# Changing a minibinder against leucine-responsive regulatory protein

The target is bacterial leucine-responsive regulatory protein.

Target sequence: MNIDKTDRLLLKLLAQDARLSIKSLSEKVGLSAPATAERVRRLEENEIIEGFSIAINLDALGYPLMAIVRVKPLAGQLNYVQKLIQQMPECSECDKVTGEDCFVMRLQVRSMQHLDEILDPIADYAQCNTSLVKTTPVKRRLPPI

Starting binder: DQFEEEAQEVFLSFDGLVLSQDDLRQLMKILRIAFEKTKGKSREERKKIFSDVISKFLKEGAKAALNLVLN

Co-folded model of the target and the binder:
Amino acid sequence: MNIDKTDRLLLKLLAQDARLSIKSLSEKVGLSAPATAERVRRLEENEIIEGFSIAINLDALGYPLMAIVRVKPLAGQLNYVQKLIQQMPECSECDKVTGEDCFVMRLQVRSMQHLDEILDPIADYAQCNTSLVKTTPVKRRLPPI
Amino acid sequence: DQFEEEAQEVFLSFDGLVLSQDDLRQLMKILRIAFEKTKGKSREERKKIFSDVISKFLKEGAKAALNLVLN
């Protein structure tokens, strides 16, 4: 599928406000509502748009702390540690990376005690190094498209 | 929990703080001891004590930080 200039503008607009109506989108991109709707449908059908979701203020829900935890499994424990991480609901995302540490995960937790409790099952099988997130100067956003 | 809130505040005041799980556990235990020994002090006085304990821990380790709190 070829993604043209209009498609890129639609993606930028929706990335900033996914609740924009087709009418609002069509006005901003200079197309009819039916033509705009067809382009958005095709972007979804071709998995360029993978889905829609919401951003949630987790502090308001009792999760005021975010930690970045670098996890280096002990020899032979990589798959088991991966399984433990996958079963950790407080882990909002985890990347398996190259280099000395195999996993970099983000945890959303209620307290320092809660953080300790959820890391405890991994401690026998991996070295964990924790950084608390002070601020997020850049939230997840689109690269230039 | 007042201890948790005060400890969190001080941890978040440090730039570039990275702790192993063992260090995190040890440091939290040492800070709790410091909290119990400083119940008569203001929150701001305790914040400085916690900061000094964390700094000592990072520079010289758990034994040195514990000695700072006990003495």
């Amino acid at each position: 599928m070829n993604i043209d200039k209009t498609d890129r503008l639609l993606l930028k607009l929706l990335a900033q406000d996914a609740r924009l109506s087709i009418k609002s989108l069509s006005e901003k991109v200079g197309l009819s509502a039916p033509a705009t709707a067809e382009r958005v449908r095709r972007l979804e059908e071709n998995e360029i748009i993978e889905g829609f979701s919401i951003a949630i203020n987790l502090d308001a829900l009792g999760y005021p702390l975010m930690a970045i935890v670098r996890v280096k499994p002990l020899a032979g424990q990589l798959n088991y540690v991966q399984k433990l991480i996958q079963q950790m609901p407080e882990c909002s995302e985890c990347d398996k990376v190259t280099g000395e540490d195999c996993f970099v995960m983000r945890l959303q937790v209620r307290s320092m005690q809660h953080l300790d409790e959820i890391l405890d099952p991994i401690a026998d099988y991996a070295q964990c190094n924790t950084s608390l997130v002070k601020t997020t100067p850049v939230k997840r956003r689109l690269p230039p498209i | 929990d007042q201890f948790e809130e005060e400890a969190q505040e001080v941890f978040l005041s440090f730039d570039g703080l990275v702790l192993s799980q063992d260090d995190l556990r040890q440091l939290m235990k040492i800070l709790r001891i410091a909290f119990e020994k400083t119940k008569g002090k203001s929150r701001e006085e305790r914040k400085k004590i916690f900061s000094d304990v964390i700094s000592k821990f990072l520079k010289e380790g758990a034994k040195a930080a514990l000695n700072l709190v006990l003495n």

All structures here are predicted, and every verdict on binding is computed from them rather than measured.

## Glutamate 4 to aspartate

The first change shortens Glu4 in helix 1 of the starting binder, which has no reliable placement on the target. The variant is predicted to bind better and becomes the template, the design that further changes build on. Asp4 rests against target Ser111 and Met112 and hydrogen-bonds to the backbone of Met112 and Gln113. These two residues begin a helix, where exposed backbone amides probably suit a short carboxylate.

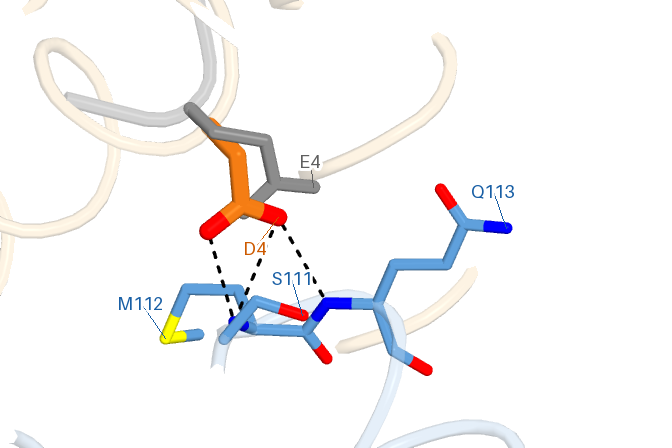
Glutamate 4 (gray) to aspartate (orange), with target Ser111, Met112 and Gln113 (blue). Throughout, dashed lines are the polar contacts of just the one model drawn; the text goes by what most predictions agree on, which may be fewer bonds.

## Leucine 12 to phenylalanine, aspartate 15 to tyrosine

Binder Leu12 contacts target Leu132 and Lys134, and binder Asp15 forms a salt bridge with that lysine. Making both aromatic is computed to be strongly unfavorable. No dependable pose remains, and the effects of added bulk and lost charge cannot be separated here.

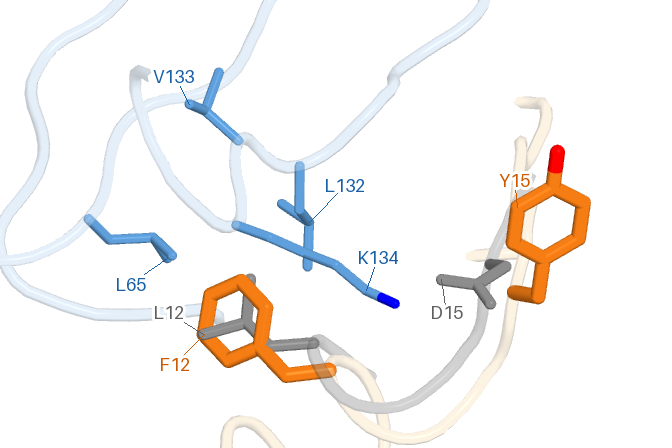
Leucine 12 to phenylalanine and aspartate 15 to tyrosine, near target Leu132 and Lys134.

## Serine 13 to glutamine

Ser13, in binder helix 1, only grazes target Lys134. Predicted binding is about the same with glutamine, so serine stays. Gln13 is equally peripheral, and a new salt bridge from binder Arg25 to target Asp116 brings no evident gain.

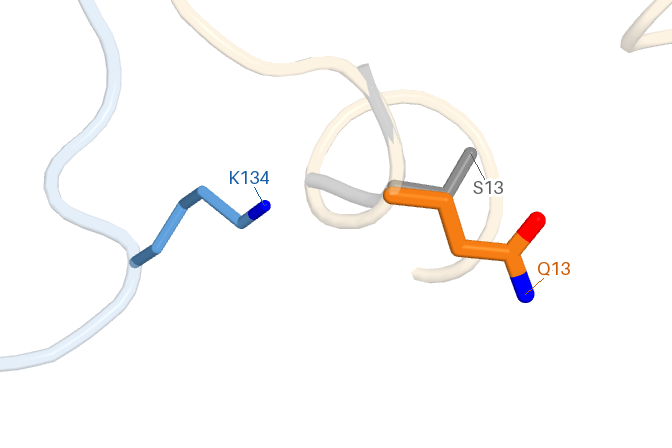
Serine 13 to glutamine, beside target Lys134.

## Leucine 12 to glutamine

Binder Leu12 lies against target Leu132 and Lys134, its backbone hydrogen-bonded to the lysine. Glutamine is computed to be roughly neutral and is not kept. It still meets target Leu132 and hydrogen-bonds to the Val133 backbone, while binder Arg25 pairs with target Asp116. These gains may offset the lost lysine contacts.

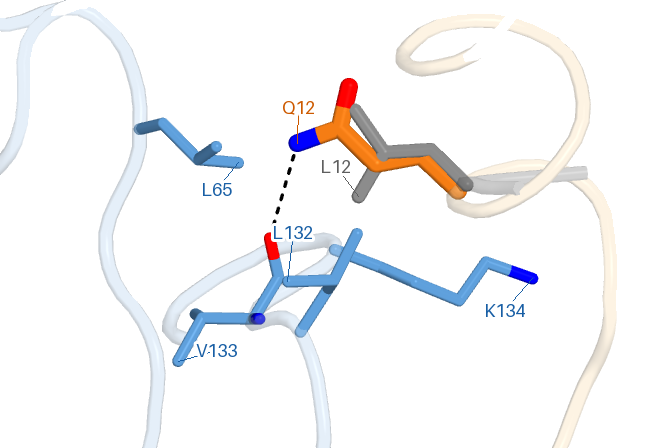
Leucine 12 to glutamine, with target Leu132, Val133 and Lys134.

## Phenylalanine 11 to arginine

Phe11, in binder helix 1, sits against target Met112 and Leu132. With arginine there, the variant is predicted to bind much worse. Its placement becomes uncertain, plausibly because a charged group is a poor cover for this hydrophobic patch.

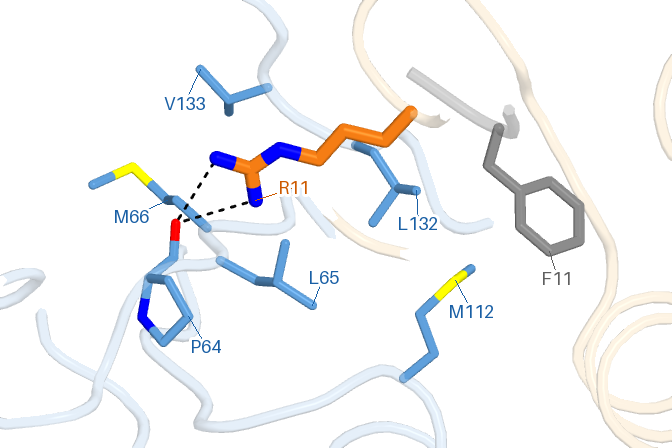
Phenylalanine 11 to arginine, near target Leu65, Met112 and Leu132.

## Aspartate 15 to tyrosine

This time only Asp15, the binder loop residue paired with target Lys134, becomes tyrosine. The change is computed to be unfavorable. It is enough by itself to leave the pose unresolved, suggesting that the salt bridge helps position the binder.

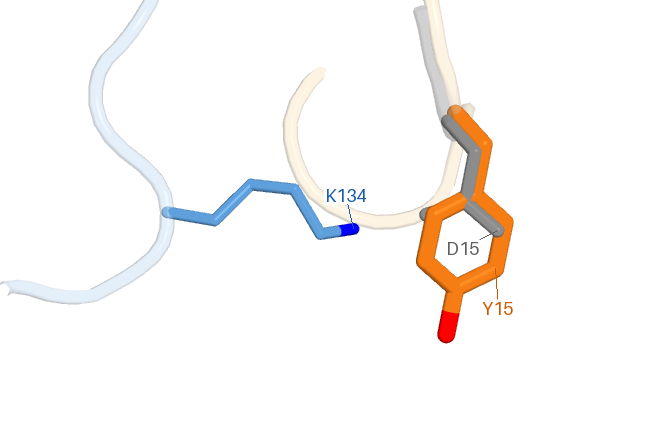
Aspartate 15 to tyrosine, beside target Lys134.

## Aspartate 4 to leucine

Leucine replaces binder Asp4, which hydrogen-bonds to the target backbone at Met112 and Gln113. This variant is predicted to bind worse. No reliable pose emerges, probably because leucine, though similar in size, cannot accept those bonds.

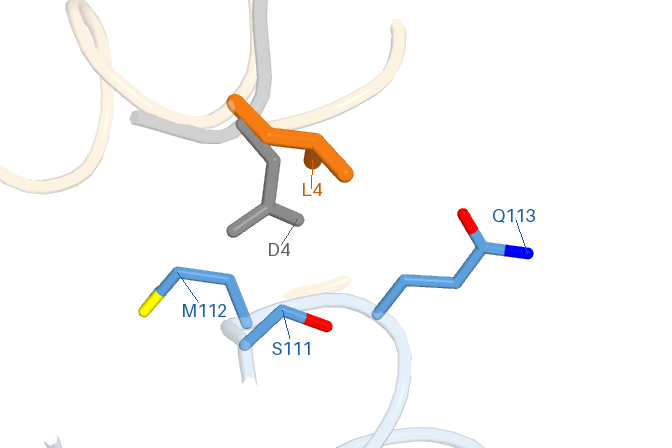
Aspartate 4 to leucine, with target Ser111, Met112 and Gln113.

## Glutamine 21 to phenylalanine

Gln21, in binder helix 2, hydrogen-bonds to target Asp116 and Asp120 and touches Leu119 and Ala123. Phenylalanine is computed to be strongly favorable and enters the template. Its ring lies against these same residues, and a backbone hydrogen bond with target Cys128 persists. Elsewhere, binder Leu24 reaches target Met112, and binder Arg25 pairs with target Asp116. Covering this helix face with a nonpolar ring seems worth more than glutamine's hydrogen bonds.

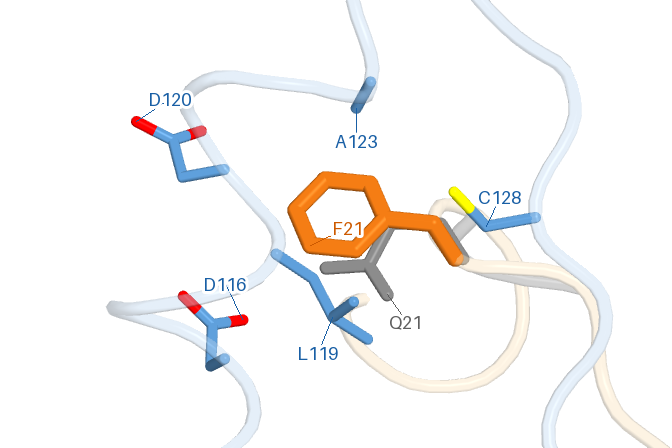
Glutamine 21 to phenylalanine, with target Asp116, Leu119, Asp120 and Ala123.

## Aspartate 4 to isoleucine

Binder Asp4, at the start of the target's Met112 helix, becomes isoleucine. The result is predicted to bind worse. Ile4 merely brushes the site, and although binder Gln8 shifts from target Leu65 to Ser111 and the Met112 backbone, this apparently cannot replace aspartate's hydrogen bonds.

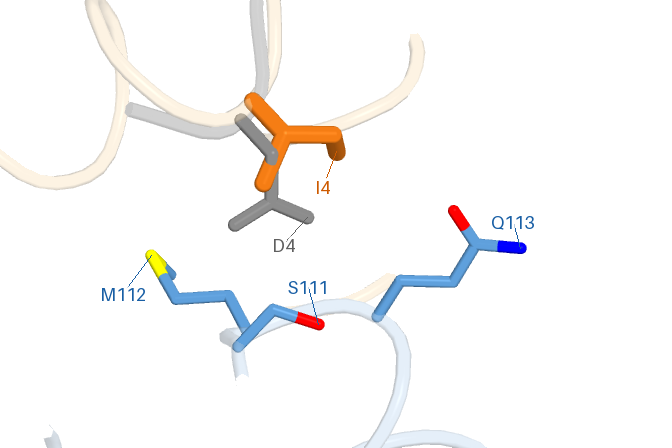
Aspartate 4 to isoleucine, with target Ser111, Met112 and Gln113.

## Aspartate 4 to glutamate

Glutamate returns in place of binder Asp4, which contacts target Ser111, Met112 and Gln113. The reversal is computed to be unfavorable. Glu4 makes the same contacts, so they do not explain the difference; a longer, more flexible side chain may cost more to hold still.

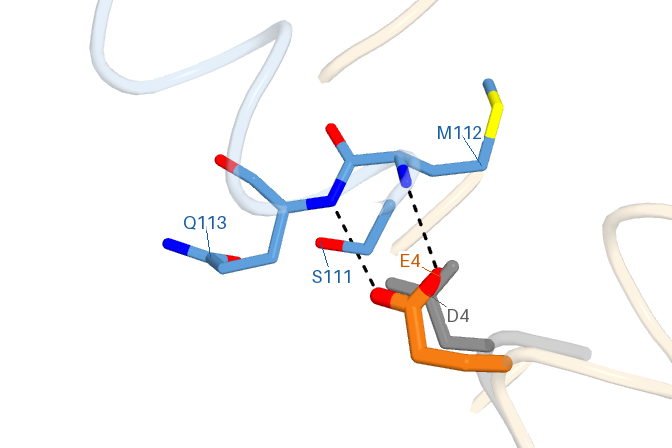
Aspartate 4 to glutamate, with target Ser111, Met112 and Gln113.

## Leucine 17 to asparagine

Leu17, in the binder loop, only skims target Thr130 and Ser131. The asparagine variant is predicted to bind much worse. Asn17 still skims Thr130, so the contacts offer little explanation. Leucine may instead support the loop's shape.

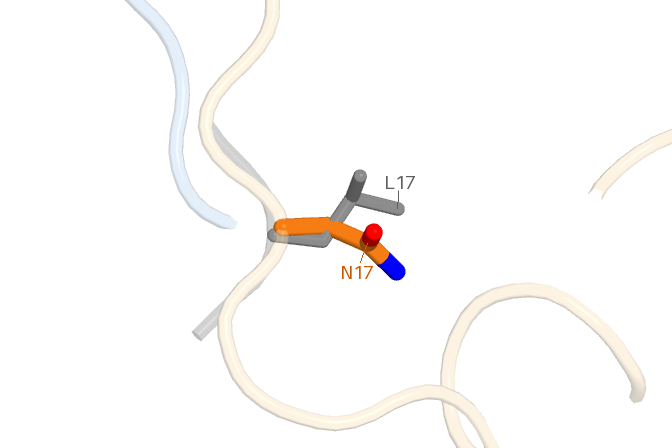
Leucine 17 to asparagine, with no target residue near enough to draw.

## Leucine 12 to phenylalanine, phenylalanine 21 to glutamine

Binder Leu12 touches target Leu132 and Lys134, while binder Phe21 covers the target helix around Leu119. Together the changes are computed to be highly unfavorable, and the pose becomes uncertain. An earlier template held its pose with Gln21 and differs from this variant only at position 12, so phenylalanine there probably adds harm of its own.

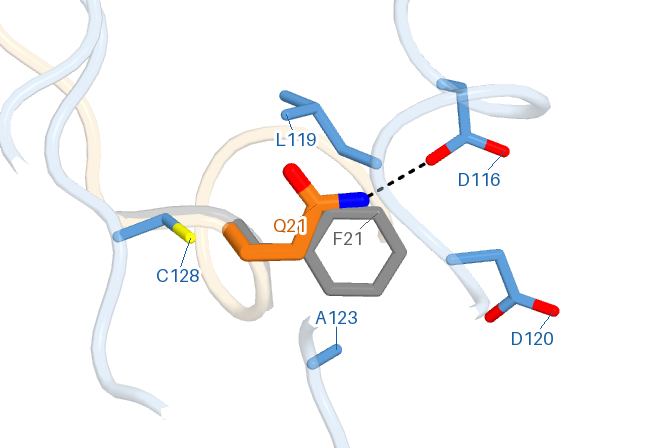
Phenylalanine 21 to glutamine, with target Asp116, Leu119, Asp120 and Ala123.

## Aspartate 4 to tyrosine, glutamine 8 to asparagine

Binder Asp4 bonds to the target backbone, and Gln8, one turn along, touches target Leu65 and Met112. The double variant is predicted to bind far worse. Tyr4 meets target Ser111 and Gln113 without hydrogen bonds, although Asn8 bonds to the target backbone at Arg110 and Met112. Binder Phe11, Val18 and Leu24 all lose contacts. Removing aspartate likely contributes, but neither change is tested alone.

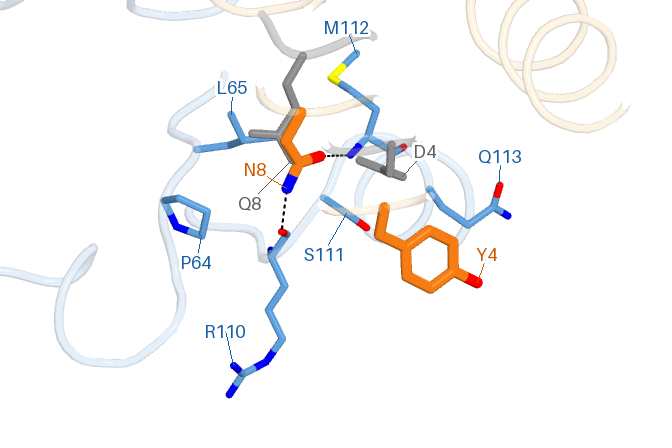
Aspartate 4 to tyrosine and glutamine 8 to asparagine, near target Leu65 and Arg110 through Gln113.

## Leucine 17 to glycine

Glycine removes the side chain of binder Leu17, which lightly touches target Thr130 and Ser131. This is computed to be unfavorable. Gly17 scarcely reaches Thr130, binder Leu12 leaves target Leu132, and binder Asp15 loses its salt bridge. These indirect losses fit the idea that leucine organizes the loop.

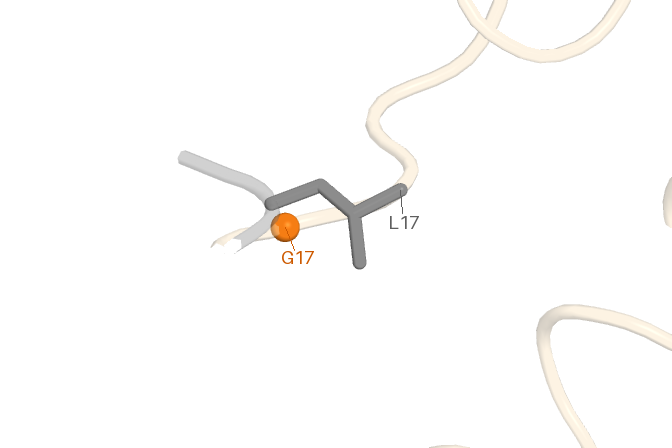
Leucine 17 to glycine, with no target residue near enough to draw.

## Glutamine 8 to arginine, leucine 24 to methionine

Binder Gln8 and Leu24 touch target Met112 from different helices, and Gln8 also meets target Leu65. This variant is predicted to bind better, and both changes join the template. Each keeps its Met112 contact, while Arg8 hydrogen-bonds to the backbone of target Arg110 and Met24 extends to target Thr130. Longer reach may help, though neither change can be credited separately.

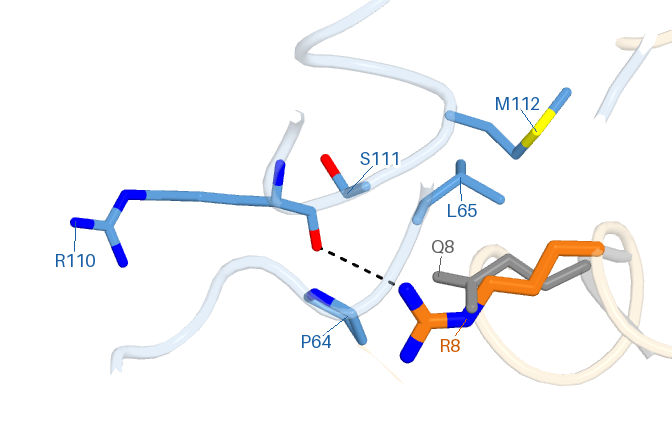
Glutamine 8 to arginine, with target Leu65, Arg110 and Met112.

## Arginine 25 to histidine

Arg25, in binder helix 2, forms salt bridges with target Asp116 and Asp120. Histidine is computed to be unfavorable here. It offers only a hydrogen bond to Asp116, and binder Met24 shifts from target Thr130 to Leu115. Being shorter and mostly uncharged, histidine probably complements the acidic pair less well.

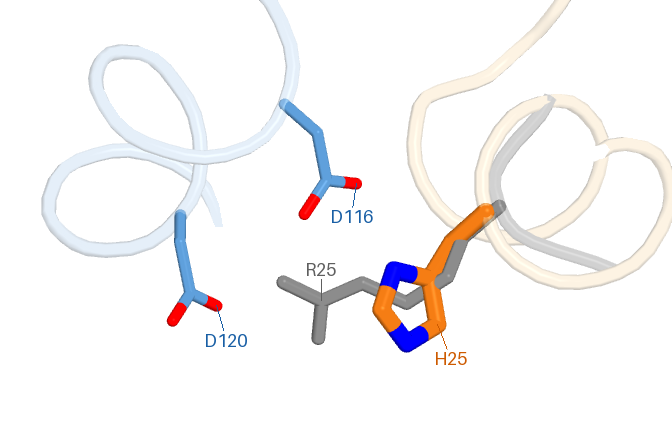
Arginine 25 to histidine, with target Asp116 and Asp120.

## Arginine 8 to methionine, phenylalanine 21 to glutamine

Binder Arg8 bonds to the target's Arg110 backbone, and binder Phe21 spans target Asp116 to Ala123. With both replaced, the design is predicted to bind much worse. Met8 settles on target Pro64 and Leu65, while Gln21 meets only target Asp116 and Leu119. Losing the ring is a likely cause; methionine's share is unknown.

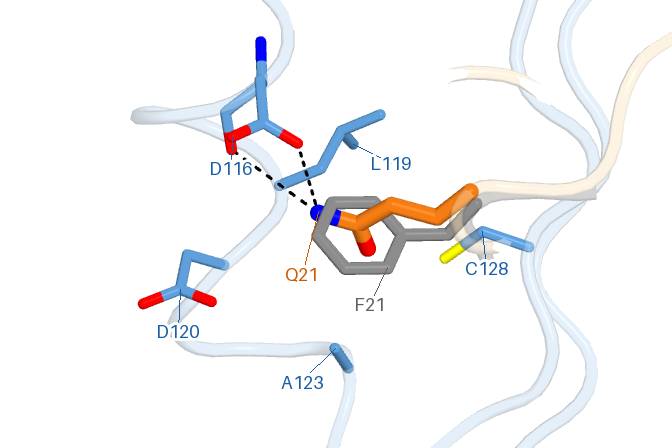
Phenylalanine 21 to glutamine, near target Asp116, Leu119 and Cys128.

## Phenylalanine 21 to glutamine, methionine 24 to phenylalanine

Binder Phe21 covers the target surface around Leu119, and binder Met24 touches target Met112 and Thr130. Changing both is computed to be strongly unfavorable. Gln21 keeps the backbone bond with target Cys128 but misses Asp120 and Ala123, while Phe24 contacts target Met112 and Asp116. A ring at 24 apparently cannot stand in for one at 21.

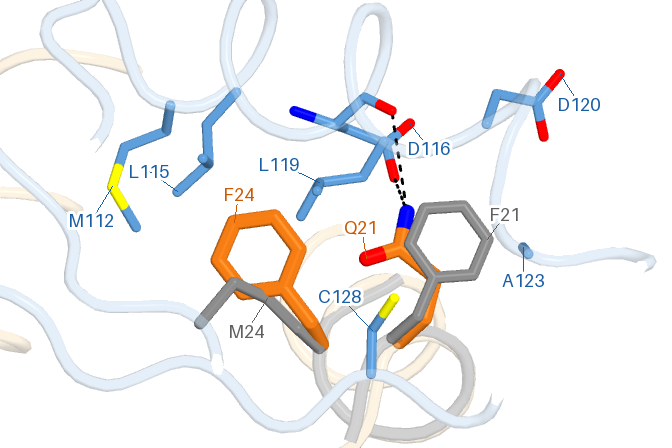
Phenylalanine 21 to glutamine and methionine 24 to phenylalanine, near target Met112, Asp116 and Leu119.

## The final design and what the target favors

The best design carries glutamate 4 to aspartate, glutamine 8 to arginine, glutamine 21 to phenylalanine and leucine 24 to methionine. It is predicted to bind far better than the start, with a confidently modelled interface.

Final binder: DQFDEEAREVFLSFDGLVLSFDDMRQLMKILRIAFEKTKGKSREERKKIFSDVISKFLKEGAKAALNLVLN

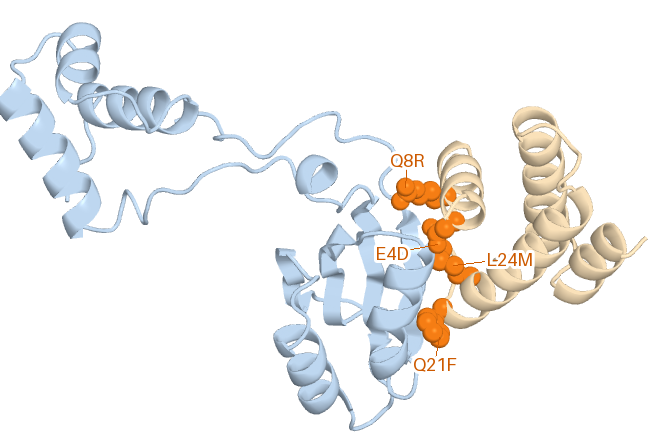
The final complex, with the target pale blue, the binder pale orange and changed side chains as orange spheres.

The predictions favor a binder with a nonpolar center. Phe21, the source of the largest gain, covers target Leu119 and Ala123. Binder Phe11, Met24 and Met28 gather around target Met112, and binder Phe11 and Leu12 cover target Leu132.

Around this center, they favor well-placed polar groups: a short aspartate at binder position 4 for the start of the target helix, an acid at 15 for target Lys134, and arginine at 25 for target Asp116 and Asp120. Arg8, favored together with Met24, bonds to the target backbone, as do the backbones of binder Leu19 and Phe21.

Glutamine is tolerated at binder positions 12 and 13. The predictions disfavor nonpolar or longer side chains at 4, arginine at 11, tyrosine at 15, histidine at 25, loss of the ring at 21 and probably phenylalanine at 12. They also favor keeping binder Leu17, even though it hardly contacts the target.